Antibody mutations against a RelE/ParE family toxin

Our target is a type II toxin-antitoxin system RelE/ParE family toxin from Sphingomonadales.

Here is its sequence: MLGLRWEADALLQFELLIQFVRDRDERAAEALARRIGDGAERIRHFPESGRPGRVDGTRELIVHPNYLVVYQIVPESIDIIRLLHSRQRYP

And here is the starting antibody Fv, numbered sequentially along each chain: VH: DVQLVESGGGLVQPGGSRKLSCSASGFTSGFNSAHWVRQAPEKGLEWVAYISRYLPVPYYADTVKGRFTISRDDPKNTLFLQMTSLRSEDTAMYYCVRVVVLKNGALLPFWGQGTTLTVSS VL: DIVMTQATSSVPVTPGESVSISCRSSKSLLQSNGINQLYWFLQRPGQSPQLLIYRASNRASGVPDRFSGSGSGTAFTLTISRLEAEDVGVYYCMQYYIFPYTFGAGTKLELK

Structure prediction before any mutation:
């Protein structure tokens, strides 16, 4: 079972999102953080559960109705490279 | 002013346990992550443990996995490092590091003064 | 894990000169948003590390303009122009790209 790691930008975006929600509703922020964090942890157990990403070599997993993570499976780890709002365009 | 003060070091026998503490002042509730970094005598810096404000699990260096536990008490603005099964190679100055995120996305680490742990018979 | 290499362990220096310190990473530190997650710290004798440069080239608040950082991807340089006596100490590069965050072994600047 590969280790799950967050690139700094993805981790930053997650933390900024949760802080934004916390400024309005602490319980909602905790619930959102748990849902996104637990969703991302499922990638460790089921690395191929995400659909192929829009960028070659990446995969996407919807972790919340409004949010998805973009990740890569590399030889020694699974790296989460982005956290996006589901309406957000990328690349 | 931002201030981080570590405590709890000292002399411990191999196989023993110790809990380090880091008290913070001058931070708002908005910092995003906290870390422990150590520096063995006459050696470089080694990242030991990392806890995000919101990720479900903390991360550890391979050298300490299974033996060390990072935790935090947000109401008291305090970071901890619980250490067990201590070895002589754990002898080091232990620094508390707190990271603040600026609006431009820059990550600014603030370092404490350090506390010395010595693991020796 | 990303290995950070500072090939030079010690450099004797004279105040007023310019010096460059190299750092290489085993993997690119360039994120998809174009930012290099490479940090430089100075540890003066008896002190905790002090941040000098973040994101490869940005000076931290209060850091004199004689310090500059450059480089991208896997190769980075810290340059100190018009070195002052207070600049002695050990310089570390650190990657903040992905955990575990790792440091170079350090480059010590010493007065001749």
């Amino acid at each position: 079972m590969l280790g799950l790691r967050w690139e700094a930008d993805a981790l930053l975006q997650f933390e900024l999102l949760i802080q934004f929600v916390r400024d309005r509703d602490e319980r909602a922020a905790e619930a959102l953080a748990r849902r996104i964090g637990d969703g991302a942890e499922r990638i460790r157990h089921f690395p191929e559960s995400g659909r192929p990403g829009r960028v070659d070599g990446t995969r996407e997993l919807i972790v919340h109705p409004n949010y998805l993570v973009v990740y890569q499976i590399v030889p020694e780890s699974i790296d989460i490279i982005r956290l996006l709002h589901s309406r957000q365009r990328y690349p | 002013d931002v201030q981080l003060v570590e405590s709890g070091g000292g002399l411990v026998q191999p196989g023993g346990s110790r809990k380090l503490s880091c008290s913070a002042s001058g931070f708002t509730s908005g910092f995003n992550s906290a870390h422990w970094v150590r520096q063995a005598p006459e050696k470089g810096l080694e990242w030991v443990a990392y806890i995000s404000r919101y990720l479900p699990v903390p991360y550890y260096a391979d050298t300490v996995k299974g033996r060390f536990t990072i935790s935090r008490d947000d109401p008291k603005n305090t970071l901890f490092l619980q250490m067990t099964s201590l070895r002589s190679e754990d002898t080091a100055m232990y620094y508390c590091v707190r990271v603040v995120v600026l609006k431009n996305g820059a990550l600014l680490p603030f370092w404490g003064q350090g506390t010395t742990l010595t693991v020796s018979s | 894990d990303i290995v950070m290499t500072q090939a030079t362990s010690s450099v004797p220096v004279t105040p007023g000169e310019s010096v460059s310190i190299s750092c290489r990473s085993s993997k690119s530190l360039l994120q998809s948003n174009g930012i290099n997650q490479l940090y430089w710290f100075l540890q003066r004798p008896g002190q905790s590390p002090q941040l000098l440069i973040y994101r490869a080239s940005n000076r931290a608040s209060g850091v004199p303009d004689r310090f500059s950082g450059s480089g991208s991807g896997t190769a980075f340089t810290l340059t100190i122009s018009r070195l002052e006596a207070e600049d002695v100490g050990v310089y570390y590069c650190m990657q903040y790209y992905i955990f575990p965050y790792t440091f170079g072994a350090g480059t010590k600047l010493e007065l001749k």

Every structure and binding effect we discuss is predicted by a model, and none is an experimental observation.

We begin with VL Q31L/Y101Q, which comes out behind the starting design in the prediction. VL Q31 originally rests against the target's D9, while VL Y101 just grazes its L11. Leucine may be a poor neighbour for an aspartate, but the candidate cannot be placed reliably, and either mutation could be responsible. The start remains our working design.

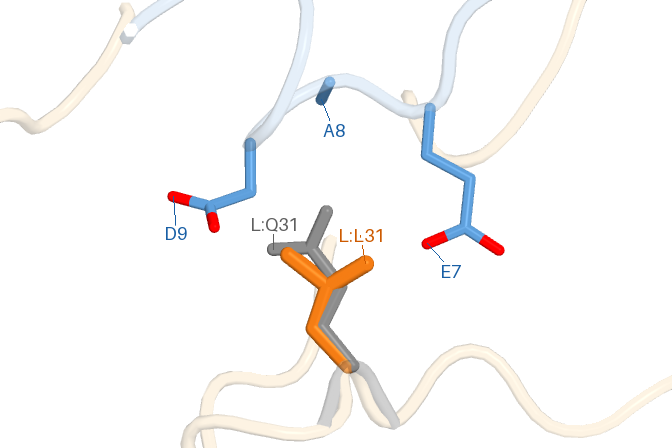
VL Q31L is laid onto the earlier pose near target E7, A8 and D9, with the old side chain gray, the new one orange and target residues blue. Only one of the repeated predictions is pictured each time, with dashes for its possible hydrogen bonds; the text goes by what most predictions agree on, which may be fewer bonds.

Next is VH S52T with VL F99I, and the prediction puts it behind. VH S52 hydrogen bonds to target E15, and VL F99 brushes target R5. Threonine keeps the hydroxyl, but its extra methyl might disturb that bond. Without a dependable pose, this is only a guess.

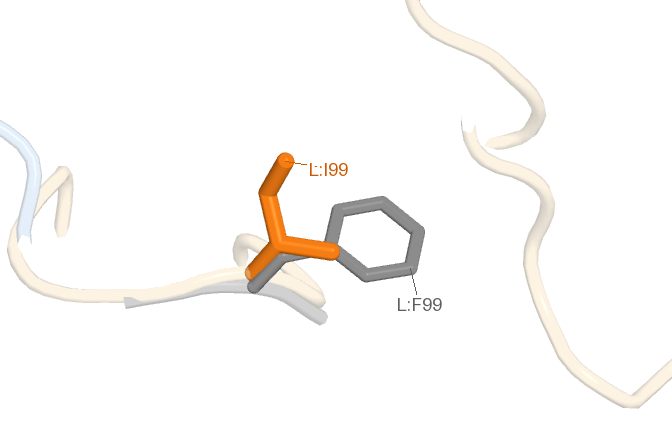
VL F99I is shown with no target residue near enough to draw.

VL I98M, on its own, falls behind in the prediction. The isoleucine, in CDR-L3, nestles against the target's R5, W6, E7 and D79, and with methionine no convincing arrangement emerges. Both are hydrophobic, so we can infer that this spot prefers the compact, branched shape to a long, flexible one.

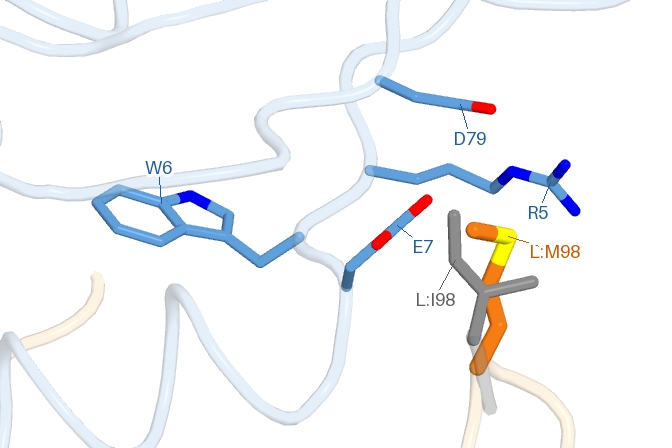
VL I98M appears beside target R5, W6, E7 and D79.

With VH R53H/Y54R, the candidate comes out behind. VH R53 sits near target R22, a like charge, while VH Y54 lies against target F14, E15, I18 and A33 and hydrogen bonds to Q19 and R22. The new pose is uncertain, but the pair plausibly just moves the positive charge onto a largely hydrophobic patch, still close to that arginine.

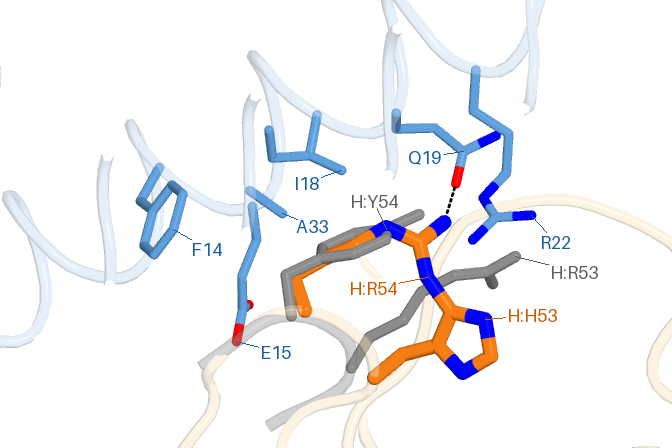
VH R53H/Y54R is shown with target F14, E15, I18, Q19, R22 and A33.

VH V57I comes out level in the prediction. Valine only skims target E41, and the larger isoleucine settles against it. A little more hydrocarbon beside a charged residue apparently buys little, and we keep valine.

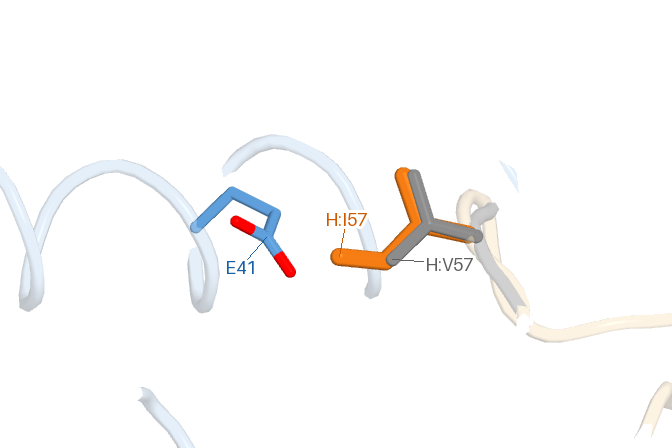
VH V57I sits next to target E41.

Now take VL Y96P, which comes out ahead in the prediction. Tyrosine and proline alike make only glancing contact with target A8, and VH Y50 loses its contact with target L11, so the contacts do not explain the gain. Proline may favor a useful shape of CDR-L3. This becomes the working design.

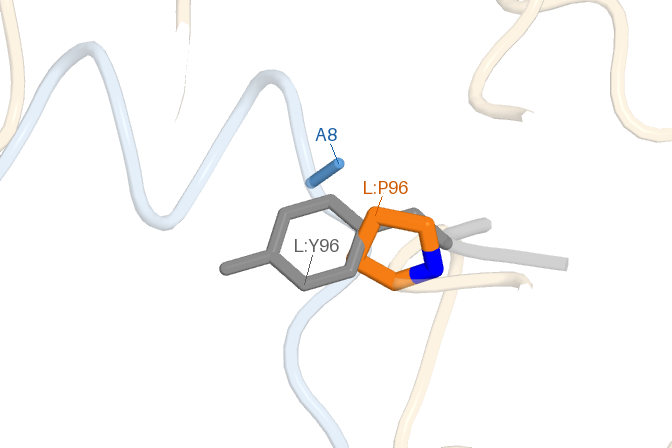
VL Y96P is drawn with target A8.

For VH V57A, the prediction is a tie. In the working design the valine now leans on target E41. Alanine gives that up, and VH R53 also stops resting against target R22. Since both isoleucine and alanine are tolerated, the contact at VH 57 seems to matter little. Valine stays.

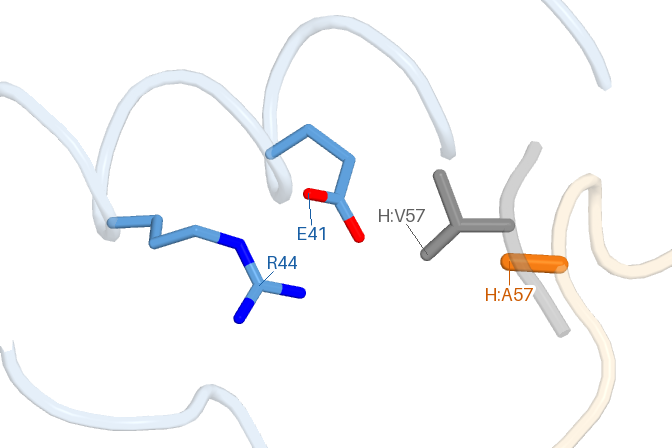
VH V57A appears near target E41 and R44.

Its neighbour, VH P56A, also finishes level. Proline lies against the target's G37 and E41, whereas alanine makes no lasting contact. Elsewhere, VH V101 picks up target E15. That may compensate, or the proline's contacts may simply be dispensable. We leave the working design unchanged.

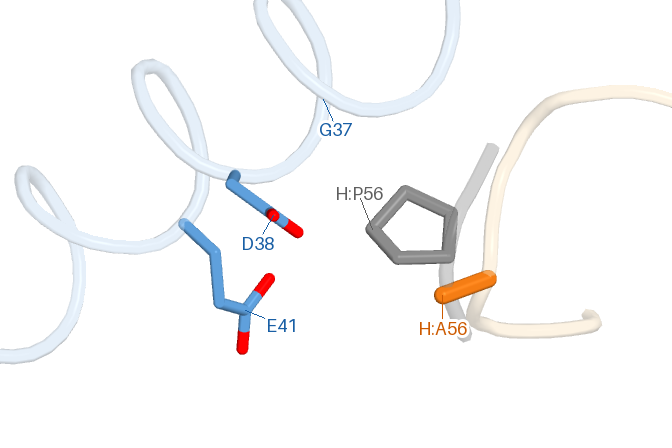
VH P56A is shown beside target G37, D38 and E41.

Combining VH N32Y with VL N33D leaves the candidate behind in the prediction. Neither residue at VH 32 holds a steady contact with the target. VL N33, however, grazes target D9, and aspartate there brings like charges together. Repulsion is a reasonable explanation, although the mutations are not separated and VH R53 also loses its packing against target R22.

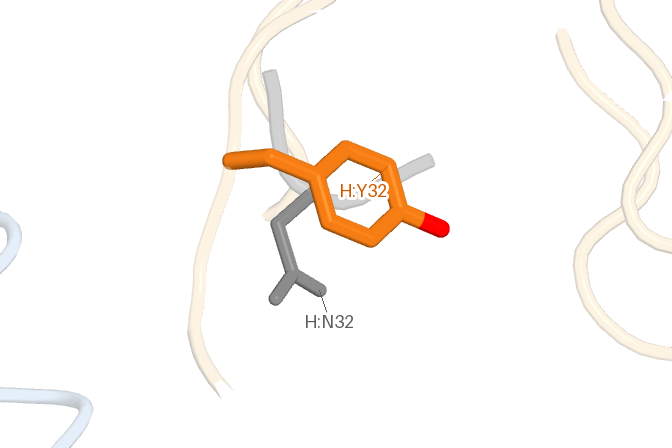
VH N32Y is shown with the old binder laid onto the new pose and no target residue within drawing range.

VH Y54G comes out about even with the working design, and we do not carry it forward. Here the tyrosine covers target F14, E15 and I18, while glycine scarcely reaches F14 and A33. Removing a whole ring might be expected to cost something, and the contacts do not tell us why it doesn't.

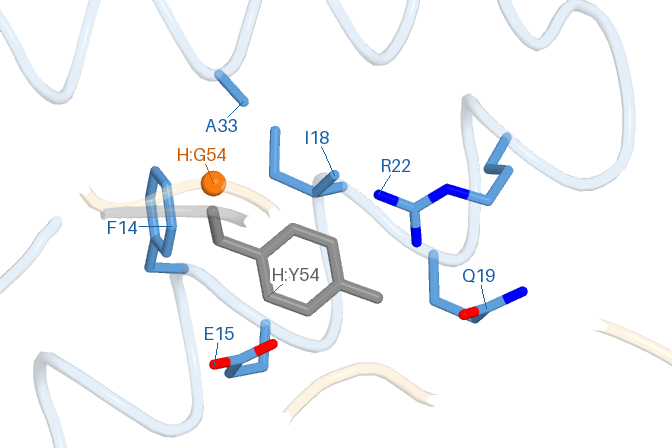
VH Y54G is drawn with target F14, E15, I18, Q19, R22 and A33.

The prediction places VH N32T/Y59F behind. VH N32 has no stable partner, but VH Y59 touches target L4 and hydrogen bonds to its backbone. Phenylalanine lacks the hydroxyl, so losing that bond is a plausible cause. With paired mutations and no trustworthy pose, we cannot be sure.

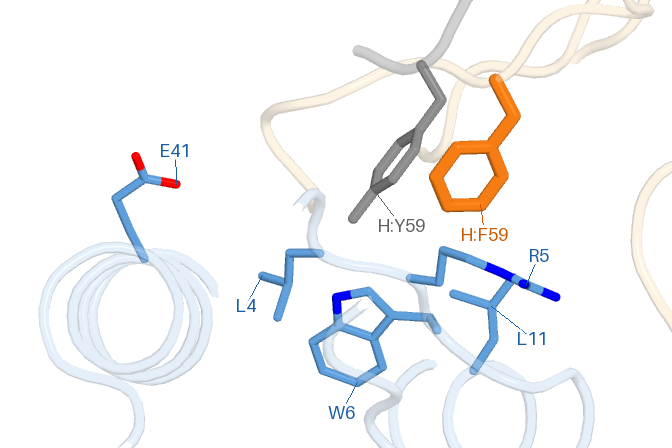
VH Y59F appears with target L4, R5, W6, L11 and E41.

Then comes VH L55P/V57F, which lands far behind in the prediction. VH L55 fits against a hydrophobic cluster of target W6, L11 and F14, and VH V57 meets target E41. Proline would shorten that reach and constrain the backbone, while phenylalanine might crowd its surroundings. Either could hurt, and the modelled complex is too uncertain to distinguish them.

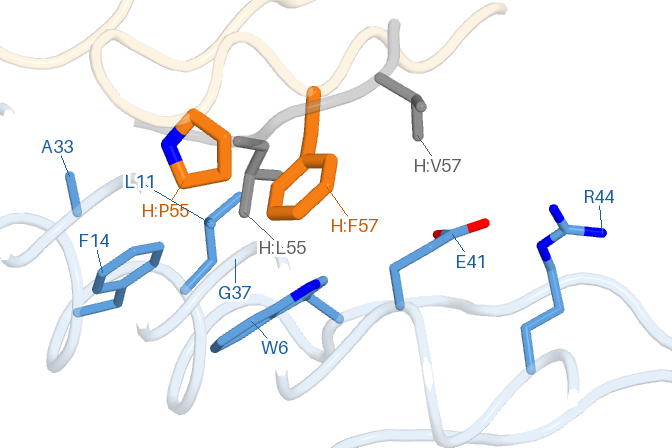
VH L55P/V57F is shown among target residues including W6, L11, F14 and E41.

VH V101I with VL Y97F moves ahead in the prediction. In CDR-H3, valine only brushes target L12 and E15, whereas isoleucine sits snugly against both and reaches L16. At VL 97, phenylalanine loses a hydrogen bond to target E7 but keeps the packing there and the backbone-to-backbone bond with target A8. Better coverage of the target's leucines may drive the gain, though neither mutation is tested alone. Both join the working design.

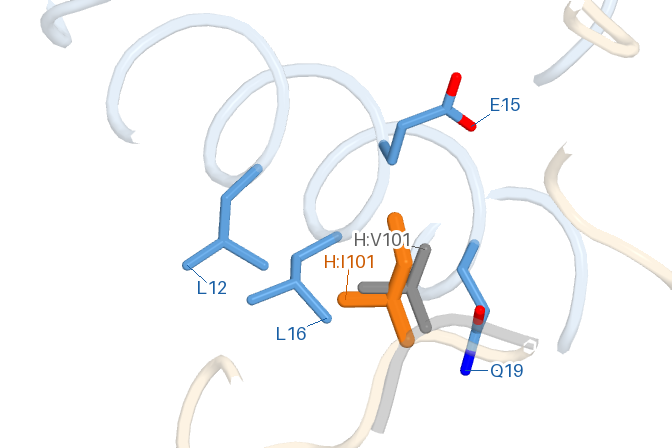
VH V101I faces target L12, E15, L16 and Q19.

VH Y54F comes out behind this new working design. The tyrosine contacts target F14, I18 and A33 and hydrogen bonds to R22. Phenylalanine lies against I18, R22 and A33, losing both the bond and F14. Those losses may matter here, but glycine's earlier tie means we cannot call the hydroxyl essential.

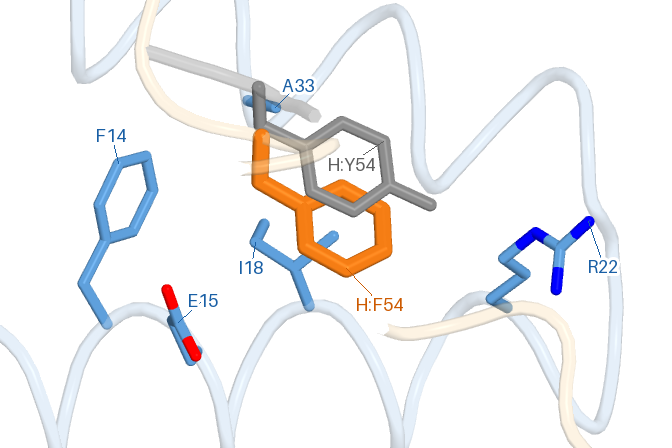
VH Y54F is drawn beside target F14, E15, I18, R22 and A33.

Pairing VH S29R with VL Y101W gives a candidate that trails in the prediction. The serine has no steady contact, and arginine gains a salt bridge to target D23 while also approaching the positive target R22. Tryptophan, meanwhile, loses the tyrosine's faint touch on target L11. Repulsion or the bulkier ring may outweigh the salt bridge.

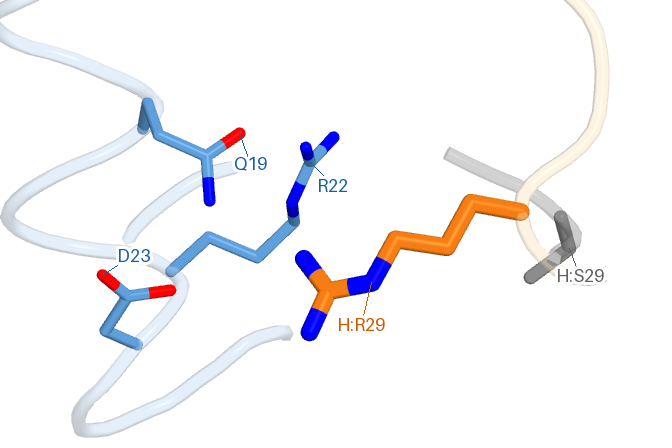
VH S29R is shown near target Q19, R22 and D23.

With VL Q37W, we come out ahead in the prediction. Glutamine rests on target A8, and tryptophan spans both A8 and L12. Nearby, VL Q31 gains a hydrogen bond to target E7. The broad ring probably suits this nonpolar stretch of helix, and since the mutation stands alone, it earns the credit. We carry it forward.

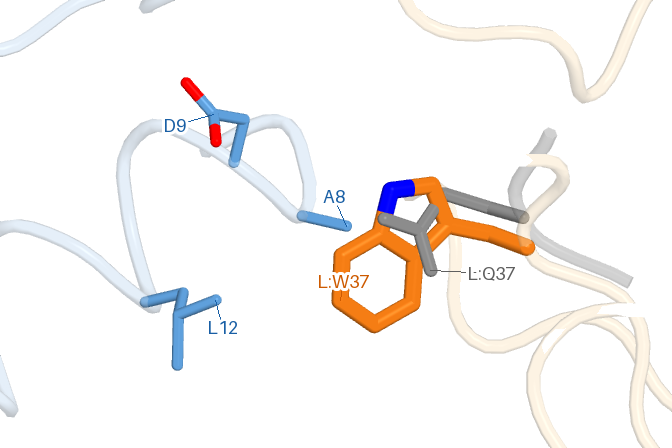
VL Q37W appears against target A8, D9 and L12.

VH R53Y/Y54F comes out ahead in the prediction, and both mutations are kept. Where arginine puts a like charge near target R22, tyrosine fits against target I18, R22, A29 and E30 and hydrogen bonds to the backbone of E26 and E30. The ring at VH 54 keeps target F14 and I18 while trading R22 and A33 for L11 and E15, and the backbone of VH F31 gains a hydrogen bond to target R22. Since VH Y54F alone falls behind in an earlier background, the benefit probably comes from VH R53Y or from the rings working together.

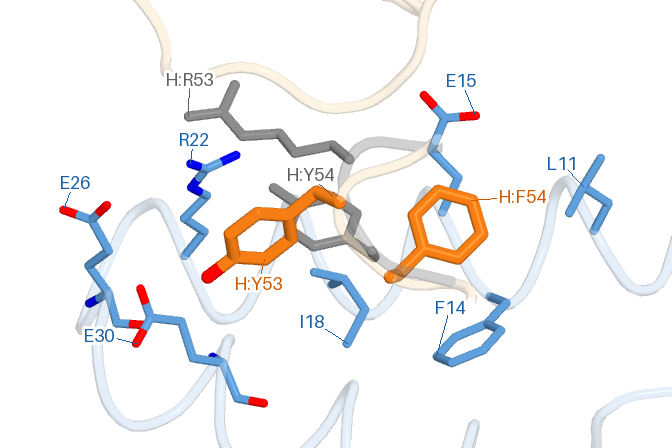
VH R53Y/Y54F is shown with target L11, F14, E15, I18, R22, E26 and E30.

That candidate is our best overall. It carries VH R53Y/Y54F/V101I and VL Q37W/Y96P/Y97F, comes out far ahead of the start in the prediction, and has a confidently modelled interface.

Here is its sequence: VH: DVQLVESGGGLVQPGGSRKLSCSASGFTSGFNSAHWVRQAPEKGLEWVAYISYFLPVPYYADTVKGRFTISRDDPKNTLFLQMTSLRSEDTAMYYCVRVVILKNGALLPFWGQGTTLTVSS VL: DIVMTQATSSVPVTPGESVSISCRSSKSLLQSNGINWLYWFLQRPGQSPQLLIYRASNRASGVPDRFSGSGSGTAFTLTISRLEAEDVGVYYCMQPFIFPYTFGAGTKLELK

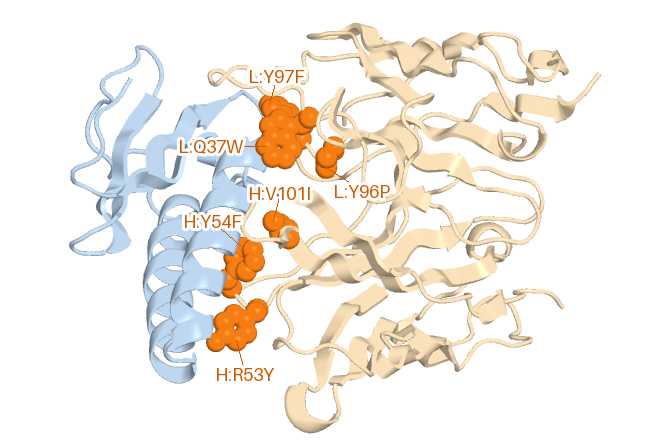
The whole final complex shows the target in pale blue, the binder in pale orange and the side chains that differ from the start as orange spheres.

So what does this target want? The predictions favor hydrophobic and aromatic cover along its helix from A8 to R22. That means tryptophan at VL 37 over target A8 and L12, isoleucine at VH 101 against target L12 and L16, and leucine at VH 55 on target W6, L11 and F14. Around target I18, they favor tyrosine at VH 53 together with phenylalanine at VH 54.

In CDR-L3, the preference is for proline at VL 96, an aromatic ring at VL 97 and branched isoleucine at VL 98. Polar groups complete the modelled interface: VH Y59 bonds to the backbone of target L4, VH N32 to target Q19 and R22, and VL Q31 and N33 to target E7 and D9, respectively. VH 56 and 57 tolerate modest changes.

Finally, the predictions argue against methionine at VL 98 and against VH Y54F by itself. More tentatively, because the evidence comes from paired mutations, they discourage positive charge near target R22, negative charge near target D9, removing the VH Y59 hydroxyl, and combining proline at VH 55 with a bulky ring at VH 57.